# Minibinder contacts with a bacterial 3-hydroxyacyl-ACP dehydratase

The site on this bacterial 3-hydroxyacyl-ACP dehydratase poses a mixed chemical problem. A strand offers backbone groups for hydrogen bonding amid nonpolar side chains, while a nearby helix and loops mingle greasy and acidic residues. A binder must cover the nonpolar surface without stranding polar groups away from water. Nothing here has been made or assayed, and all structures and binding effects are computed.

Target sequence: MDIEKLIPHRDRMKLIDEVLDINADKVTTSARVSDKWPLYQEGFVDPIVLIEIVAQTAAAHIRWKKGVDKGGGGGWLVGIKSADFFLDRIPLYTELITSVIPLSSAENYNVIEGTVMAGKDILGRVRIQVFRSEY

Starting binder: DEFRVKFPAALFGEAALKVLEKHGFTPEGPNLVKDFSDKEEFRKVYAELLEAMAEEAERRRKERQ

Computed backbone of the complex, before any changes:
């Protein structure tokens, strides 16, 4: 699945490289840390970037469920319920695997949980609220 | 569409907190909150917030050297 059909982010703000798996219950993506990313400094990115990775992964999932051929708004991050980071910084070129699962849905708000891994290591776990406009 | 944005205050250093205060976020328990009716207004705030967070991250890293 081409990630650019699912999210509007382009260039340095597109953090997701590929959708690895997607179904109604879960989406998994891959991303390699780039020196063009926000929060990049001298060989590392700040783990706060994992929130945005989870948000883009969740937005792709929401767009996929709606159907890529239907117009209208996508989803975007409007809240953080929790964010746990297990590293102080993430090296350049690290391969990140992100899994997002929905936790609840109410009207135009979705709460999701994202877990970001490098190999066997969990780097962060984030619960966010995403808003979806129907326009 | 109107929507409410909530961020945990503990997530942010001083620079990011000033951005949120400047844009009218107010405390509600552990969170800083604001209602928006304009997605593009929020996108501008979010971009400014990310820049402030990047500046703080760089400052913290330099202080460790």
């Amino acid at each position: 699945m081409d990630i650019e059909k699912l999210i509007p982010h382009r260039d340095r703000m597109k953090l997701i490289d590929e959708v690895l798996d997607i179904n109604a219950d879960k989406v998994t993506t891959s991303a390699r840390v780039s020196d063009k990313w926000p929060l990049y400094q001298e060989g590392f990115v700040d783990p706060i970037v994992l929130i945005e990775i989870v948000a883009q992964t969740a937005a792709a999932h929401i767009r996929w469920k709606k159907g890529v051929d239907k117009g209208g708004g996508g989803g975007w991050l409007v809240g953080i319920k929790s964010a746990d980071f297990f590293l102080d910084r993430i090296p350049l070129y690290t391969e990140l695997i992100t899994s997002v699962i929905p936790l609840s849905s109410a009207e135009n708000y979705n709460v999701i949980e994202g877990t970001v891994m490098a190999g066997k290591d969990i780097l962060g776990r984030v619960r966010i609220q995403v808003f979806r406009s129907e326009y | 569409d109107e929507f409410r944005v909530k961020f945990p205050a503990a997530l942010f250093g001083e620079a990011a907190l000033k951005v949120l205060e400047k844009h009218g976020f107010t405390p509600e328990g552990p969170n800083l909150v604001k209602d928006f009716s304009d997605k593009e207004e929020f996108r501008k705030v979010y971009a400014e917030l990310l820049e402030a967070m990047a500046e703080e991250a760089e400052r913290r890293r330099k202080e460790r050297q």

The 65-residue binder meets the site mainly through its first strand and second helix. Each round alters the parent, meaning the best design so far, and is compared with it.

## The first strand and the chain ends

Round 1 combines F3->W and M53->Q. Binder F3 rests on target W76, V78 and F131, and binder M53 lies against target I48. The predicted verdict is reduced binding. No reliable pose emerges. The indole may be too bulky, or the amide too polar for I48, but the effects cannot be separated.

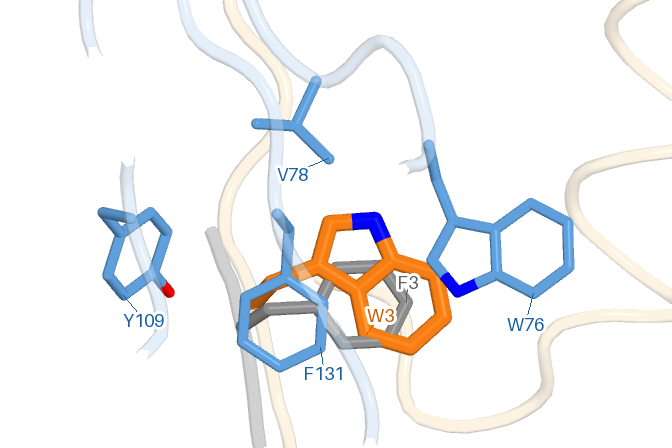
F3->W beside target W76, V78, Y109 and F131, with the old side chain gray, the new one orange and target residues blue. The close-ups each come from a single predicted structure, whose polar contacts are dashed; only those that persist from model to model count as bonds in the text.

Round 2 makes F3->L alone, at the same patch of target W76, V78 and F131. For this variant, the predicted strength of binding shrinks. Its placement is uncertain. Leucine is still hydrophobic, so the patch probably rewards the size and flat shape of a phenyl ring.

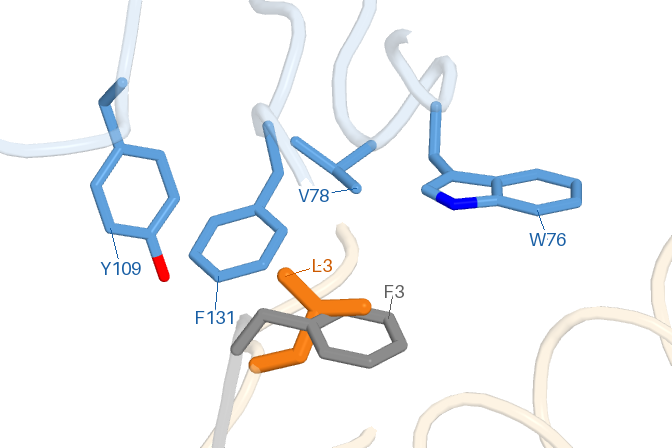
F3->L with target W76, V78, Y109 and F131.

Round 3 tries D1->W at the binder's N-terminus, which only grazes target N108, F131 and S133 to Y135. Against the parent, its computed binding is judged worse. The model finds no dependable pose, and such faint original contacts offer little explanation.

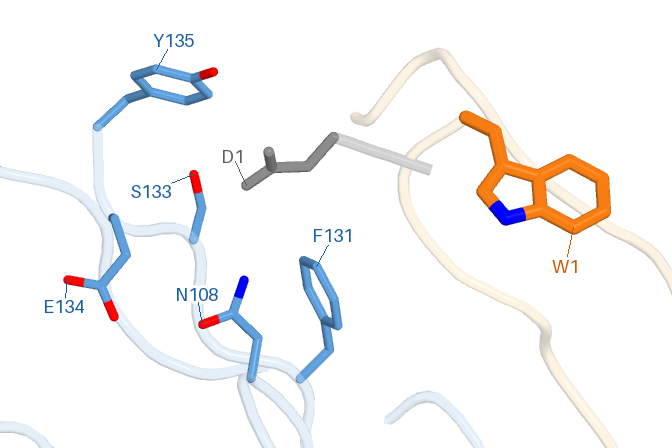
D1->W overlaid on the parent's pose, near target N108, F131, S133, E134 and Y135.

Round 4 pairs R4->V with A54->M. Binder R4 makes a hydrogen bond, involving backbone, with target Y109, and binder A54 touches target L39. With both in place, predicted binding is weaker than the parent's. The pose is unresolved. Methionine might crowd L39, although the valine could equally be responsible.

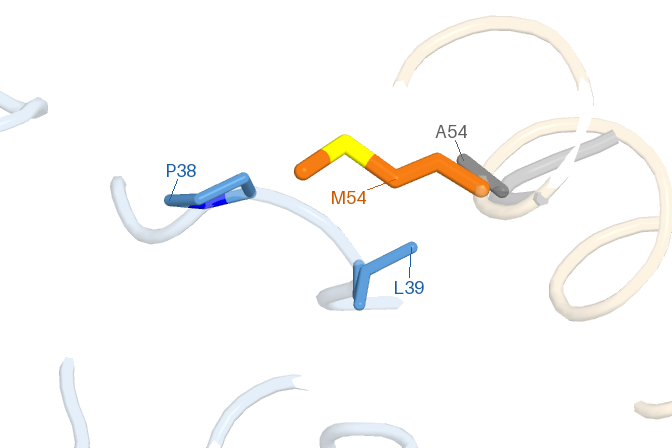
A54->M overlaid on the parent's pose, near target P38 and L39.

Round 5 introduces Q65->R at the binder's C-terminus, where glutamine brushes target E42. The expectation is that this strengthens binding, and the variant becomes the parent. R65 holds no persistent contact with the target. Long-range attraction to E42 is conceivable, but the contacts do not explain the gain.

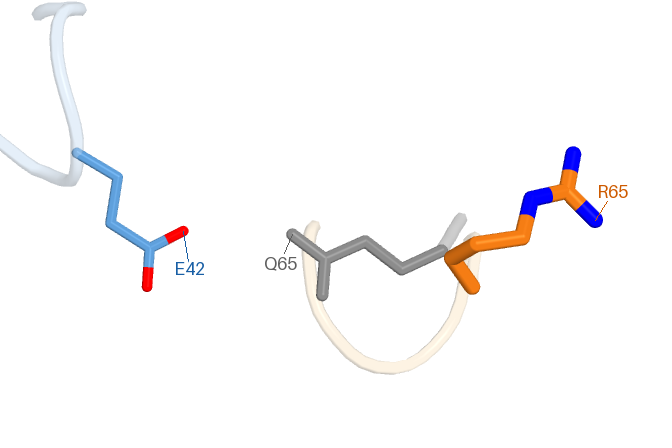
Q65->R with target E42.

Round 6 combines F3->N and R60->E. Binder F3 covers target W76, V78 and F131, while binder R60, initially paired with target D46, has no stable contact in this parent. Modelled engagement of the target wanes sharply, and no credible pose remains. Asparagine suits a nonpolar patch poorly, and glutamate may be repelled by D46.

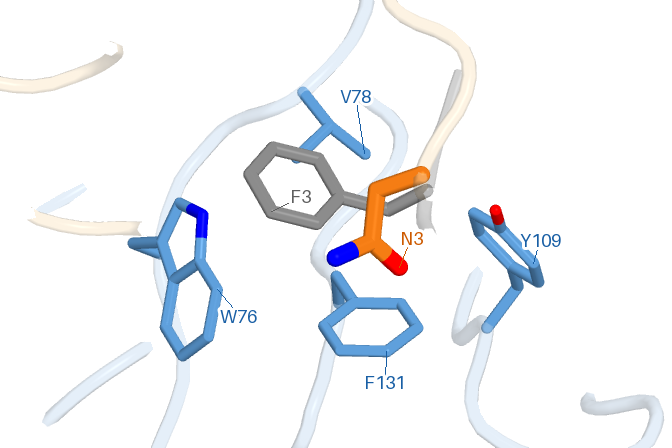
F3->N overlaid on the parent's pose, with target W76, V78, Y109 and F131.

## The second helix and the residues around target I80

Round 7 brings F42->Y and L50->W. Binder F42 leans on target W76, and binder L50 scarcely reaches target L39. The predicted verdict is improved binding, and both changes are carried forward.

Y42 keeps the W76 contact and adds a hydrogen bond to the backbone of target L77. W50 spreads over target L39, V49 and E52. Elsewhere, binder R61 gains contact with target E42, while binder D1 and A54 lose their packing against target F131 and L39, respectively. The added hydroxyl and the larger ring may both help, since one satisfies a backbone group and the other fills underused space, but neither is tested alone.

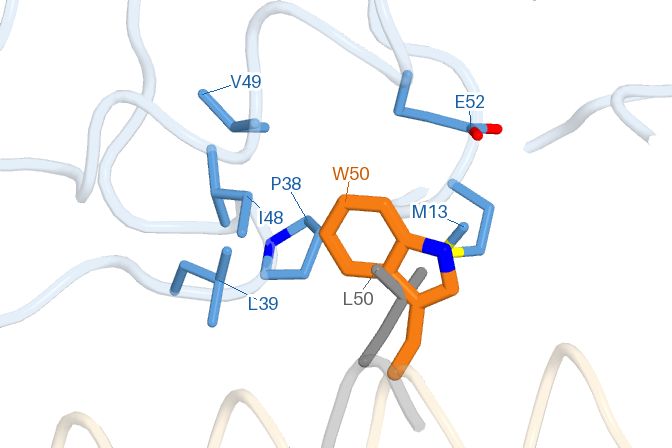
L50->W among target M13, P38, L39, I48, V49 and E52.

Round 8 makes R4->Q and Y46->N. Binder R4 has its backbone hydrogen bond with target Y109, and binder Y46 hydrogen-bonds to target E52 while lying against it and L77. For this variant, predicted binding strength falls steeply. No trustworthy pose is found. Asparagine is probably too short to replace tyrosine's ring and distant hydroxyl, though R4->Q may contribute.

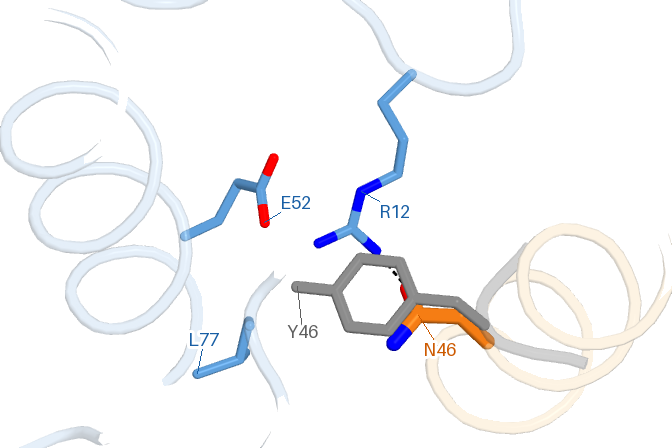
Y46->N with target R12, E52 and L77.

Round 9 couples A54->V with R60->F. Binder A54 skims target L39 and Q41, and binder R60 forms a salt bridge with target D46 in this parent. The variant's computed binding is judged far worse. The binder adopts a different pose, with F60 against target I80 through A83 and V54 just reaching target L39 and I48. Losing the charge pair may release the helix, but the valine's role is unknown.

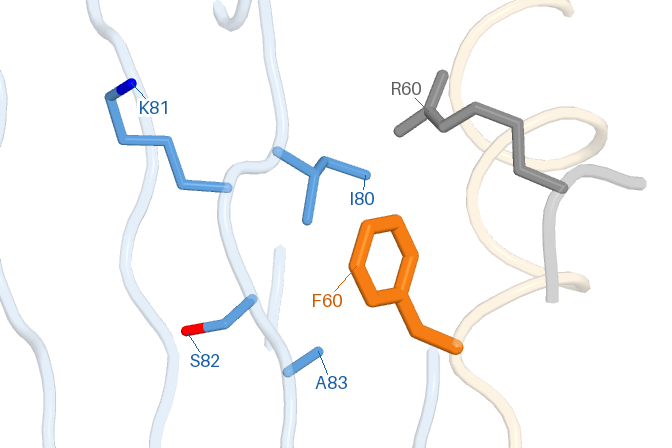
R60->F with the parent overlaid on the new pose, beside target I80, K81, S82 and A83.

Round 10 tests L11->S in the loop after the binder's first strand, where leucine nestles against target I80. With serine in place, predicted binding is much weaker than the parent's. The binder has no well-defined placement. A small polar side chain presumably leaves this hydrophobic surface uncovered.

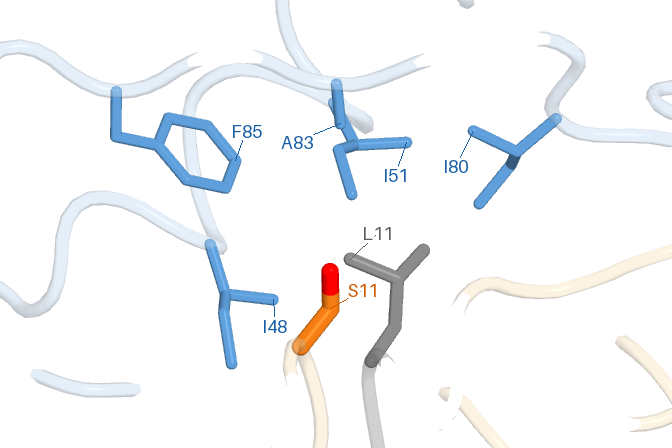
L11->S near target I48, I51, I80, A83 and F85.

Round 11 makes E58->H, at a binder position in marginal contact with target Q41. The expectation is that binding stays about the same, and the parent is retained. H58 settles against Q41, while binder R61 loses its contact with target E42. These peripheral effects may cancel.

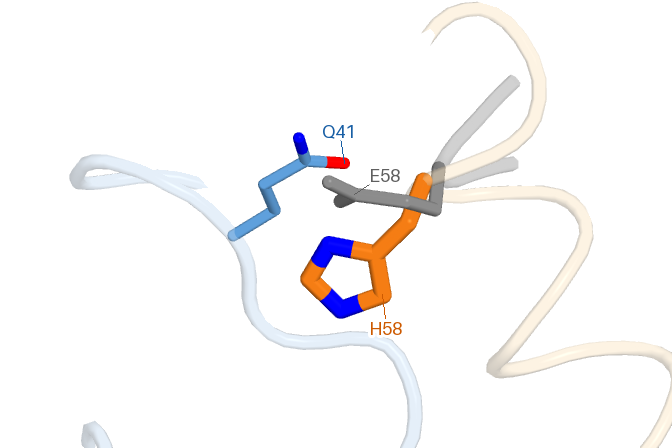
E58->H with target Q41.

Round 12 joins P8->V and A57->I. Binder P8 sits on target I80, and binder A57 lightly touches target L39 and Q41. Modelled engagement drops greatly, leaving no convincing pose. Proline may shape the end of the strand, or a branched isoleucine may fit poorly in the helix where alanine sat.

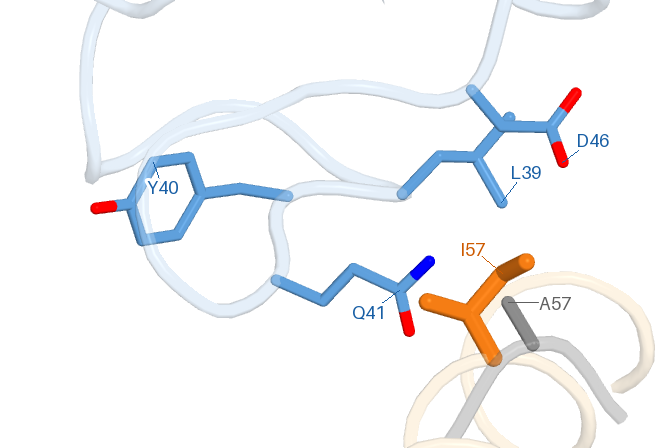
A57->I with target L39, Y40, Q41 and D46.

## The strand pairing and its flanking contacts

Round 13 introduces K6->R and E48->V. Binder K6 pairs backbone to backbone with target V78 and I80, and binder E48 has no lasting target contact. The predicted verdict is improved binding, so this variant becomes the parent.

R6 preserves the pairing and V48 stays off the target, but the pose shifts. Binder F36 now meets target W76 and V78, and binder Y42 rests against target L77. Binder F3, R4 and F7 give up their contacts with target V78, Y109 and L77, respectively. The benefit may come from this reseating, which cannot be assigned to either change.

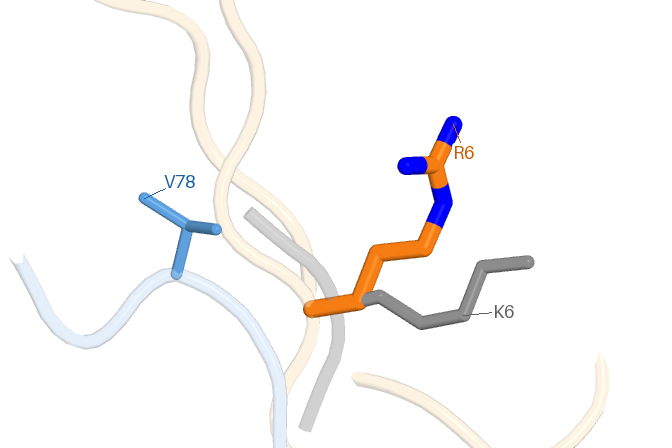
K6->R with target V78.

Round 14 tries V5->R, replacing a binder valine that presses against target V78. For this variant, the predicted strength of binding shrinks greatly. The model cannot place it with confidence. A long, charged side chain probably suits this nonpolar spot much less well than compact, strand-favoring valine.

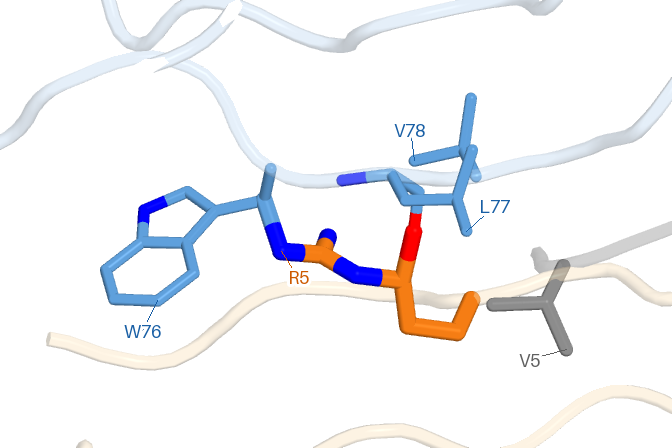
V5->R with target W76, L77 and V78.

Round 15 combines P8->G and Y46->Q. Binder P8 contacts target I80, while binder Y46 touches target I7 and hydrogen-bonds to target E52. Against the parent, computed binding is judged far worse.

G8 makes a backbone hydrogen bond with I80, but Q46 loses the E52 bond and merely grazes target H9. Binder F3, L11 and L49 pick up target V78, A83 and I80, respectively, while L11 leaves target I51 and binder F36 leaves target W76 and V78. The new contacts apparently cannot make up for removing the proline and tyrosine rings together.

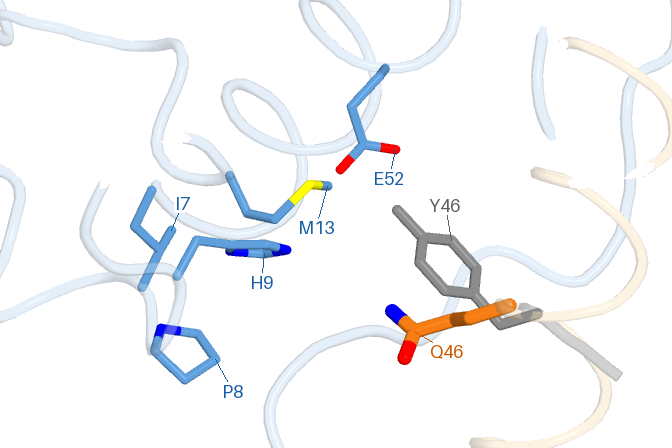
Y46->Q with target I7, P8, H9, M13 and E52.

Round 16 makes R6->M and F7->M. Binder R6 supplies the backbone pairing with target V78 and I80, and binder F7 lies on I80. With both methionines in place, predicted binding is weaker than the parent's. Both interactions survive, and binder R64 even gains contact with target D88, so the contacts leave the decline unexplained.

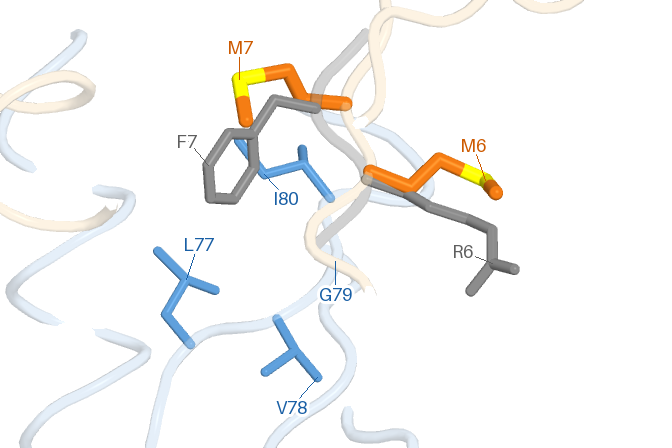
R6->M and F7->M along target L77, V78, G79 and I80.

Round 17 pairs F7->L with R43->E. Binder F7 rests against target I80, and binder R43 just reaches target L6. The expectation is that the pair strengthens binding, and it passes into the parent.

L7 maintains the I80 contact, and E43 only brushes target H9. Binder E56 and R64 gain contacts with target I48 and D88, respectively, while binder L11 and W50 lose target I51 and M13. A smaller side chain at position 7 might let the helix settle differently, but the charge reversal could also matter.

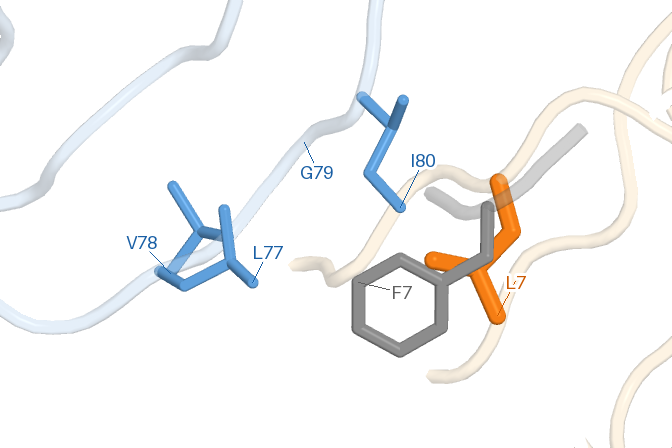
F7->L along target L77, V78, G79 and I80.

Round 18 combines F36->Y and M53->S. Binder F36, on the third strand, covers target W76 and V78, and binder M53 meets target I48. Modelled engagement wanes severely, with no secure pose. Both changes put hydroxyls at nonpolar contacts. As in round 1, a polar residue at position 53 accompanies a loss, though never in isolation.

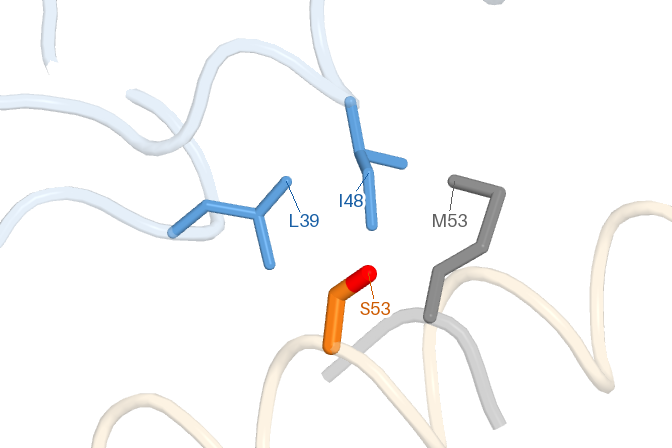
M53->S with target L39 and I48.

Round 19 makes R6->M and R60->W. Binder R6 pairs with the backbone of target V78 and I80, and binder R60 lies against target D46 in a salt bridge. The predicted verdict is greatly reduced binding. The pose is indeterminate. Because M6 preserves the pairing in round 16, the lost salt bridge is a plausible cause, although both M6 variants fare badly.

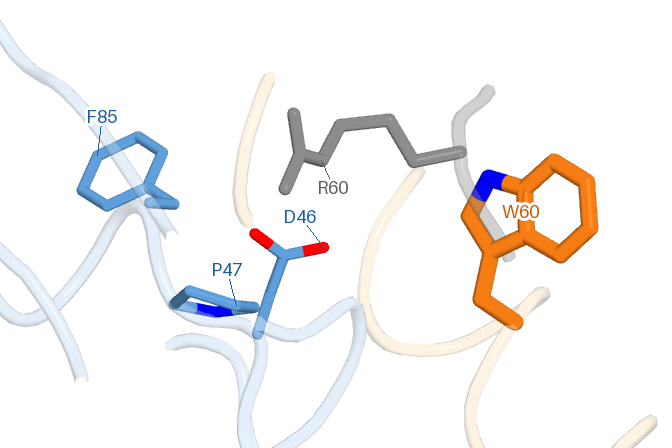
R60->W overlaid on the parent's pose, near target D46, P47 and F85.

## The assembled interface

The best design is the round 17 variant, carrying K6->R, F7->L, F42->Y, R43->E, E48->V, L50->W and Q65->R. It is predicted to bind far better than the starting binder, and its interface is modelled with confidence.

Final binder: DEFRVRLPAALFGEAALKVLEKHGFTPEGPNLVKDFSDKEEYEKVYAVLWEAMAEEAERRRKERR

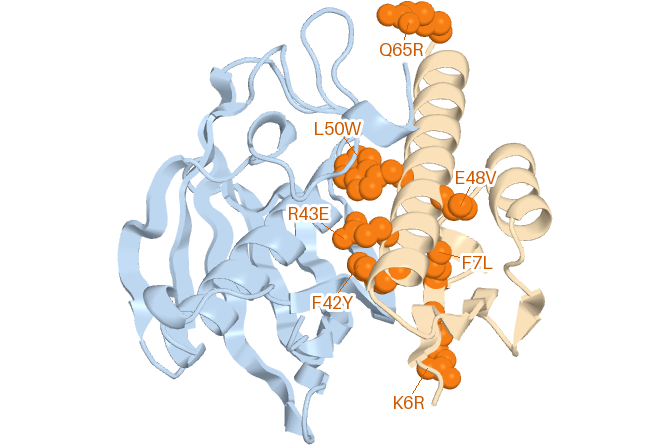
The final complex, with the target pale blue, the binder pale orange and side chains that differ from the start as orange spheres.

The predictions favor a binder strand paired through position 6 with the backbone of target V78 and I80, flanked by nonpolar side chains. Single changes give the clearest support for phenylalanine at binder position 3 by target F131, valine at 5 by target V78, and leucine at 11 by target I48 and I80. Binder L7 and P8 complete the cover of I80, and binder F36 covers target W76 and V78.

On the helix, the evidence comes mostly from paired changes. It favors tyrosines at binder positions 42 and 46, whose hydroxyls reach the target L77 backbone and the target E52 side chain, respectively. It also favors tryptophan at 50 over target P8, P38, L39 and E52, methionine at 53 against target I48, and arginine at 60 opposite target D46.

The predictions argue against polar or charged replacements at the hydrophobic contacts, short amides in place of binder Y46, and removal of the positive charge at 60. Extra bulk at binder positions 1, 54 and 57 appears only in poorer variants, so a larger side chain looks most promising where, as at position 50, there is target surface within reach and room to cover it.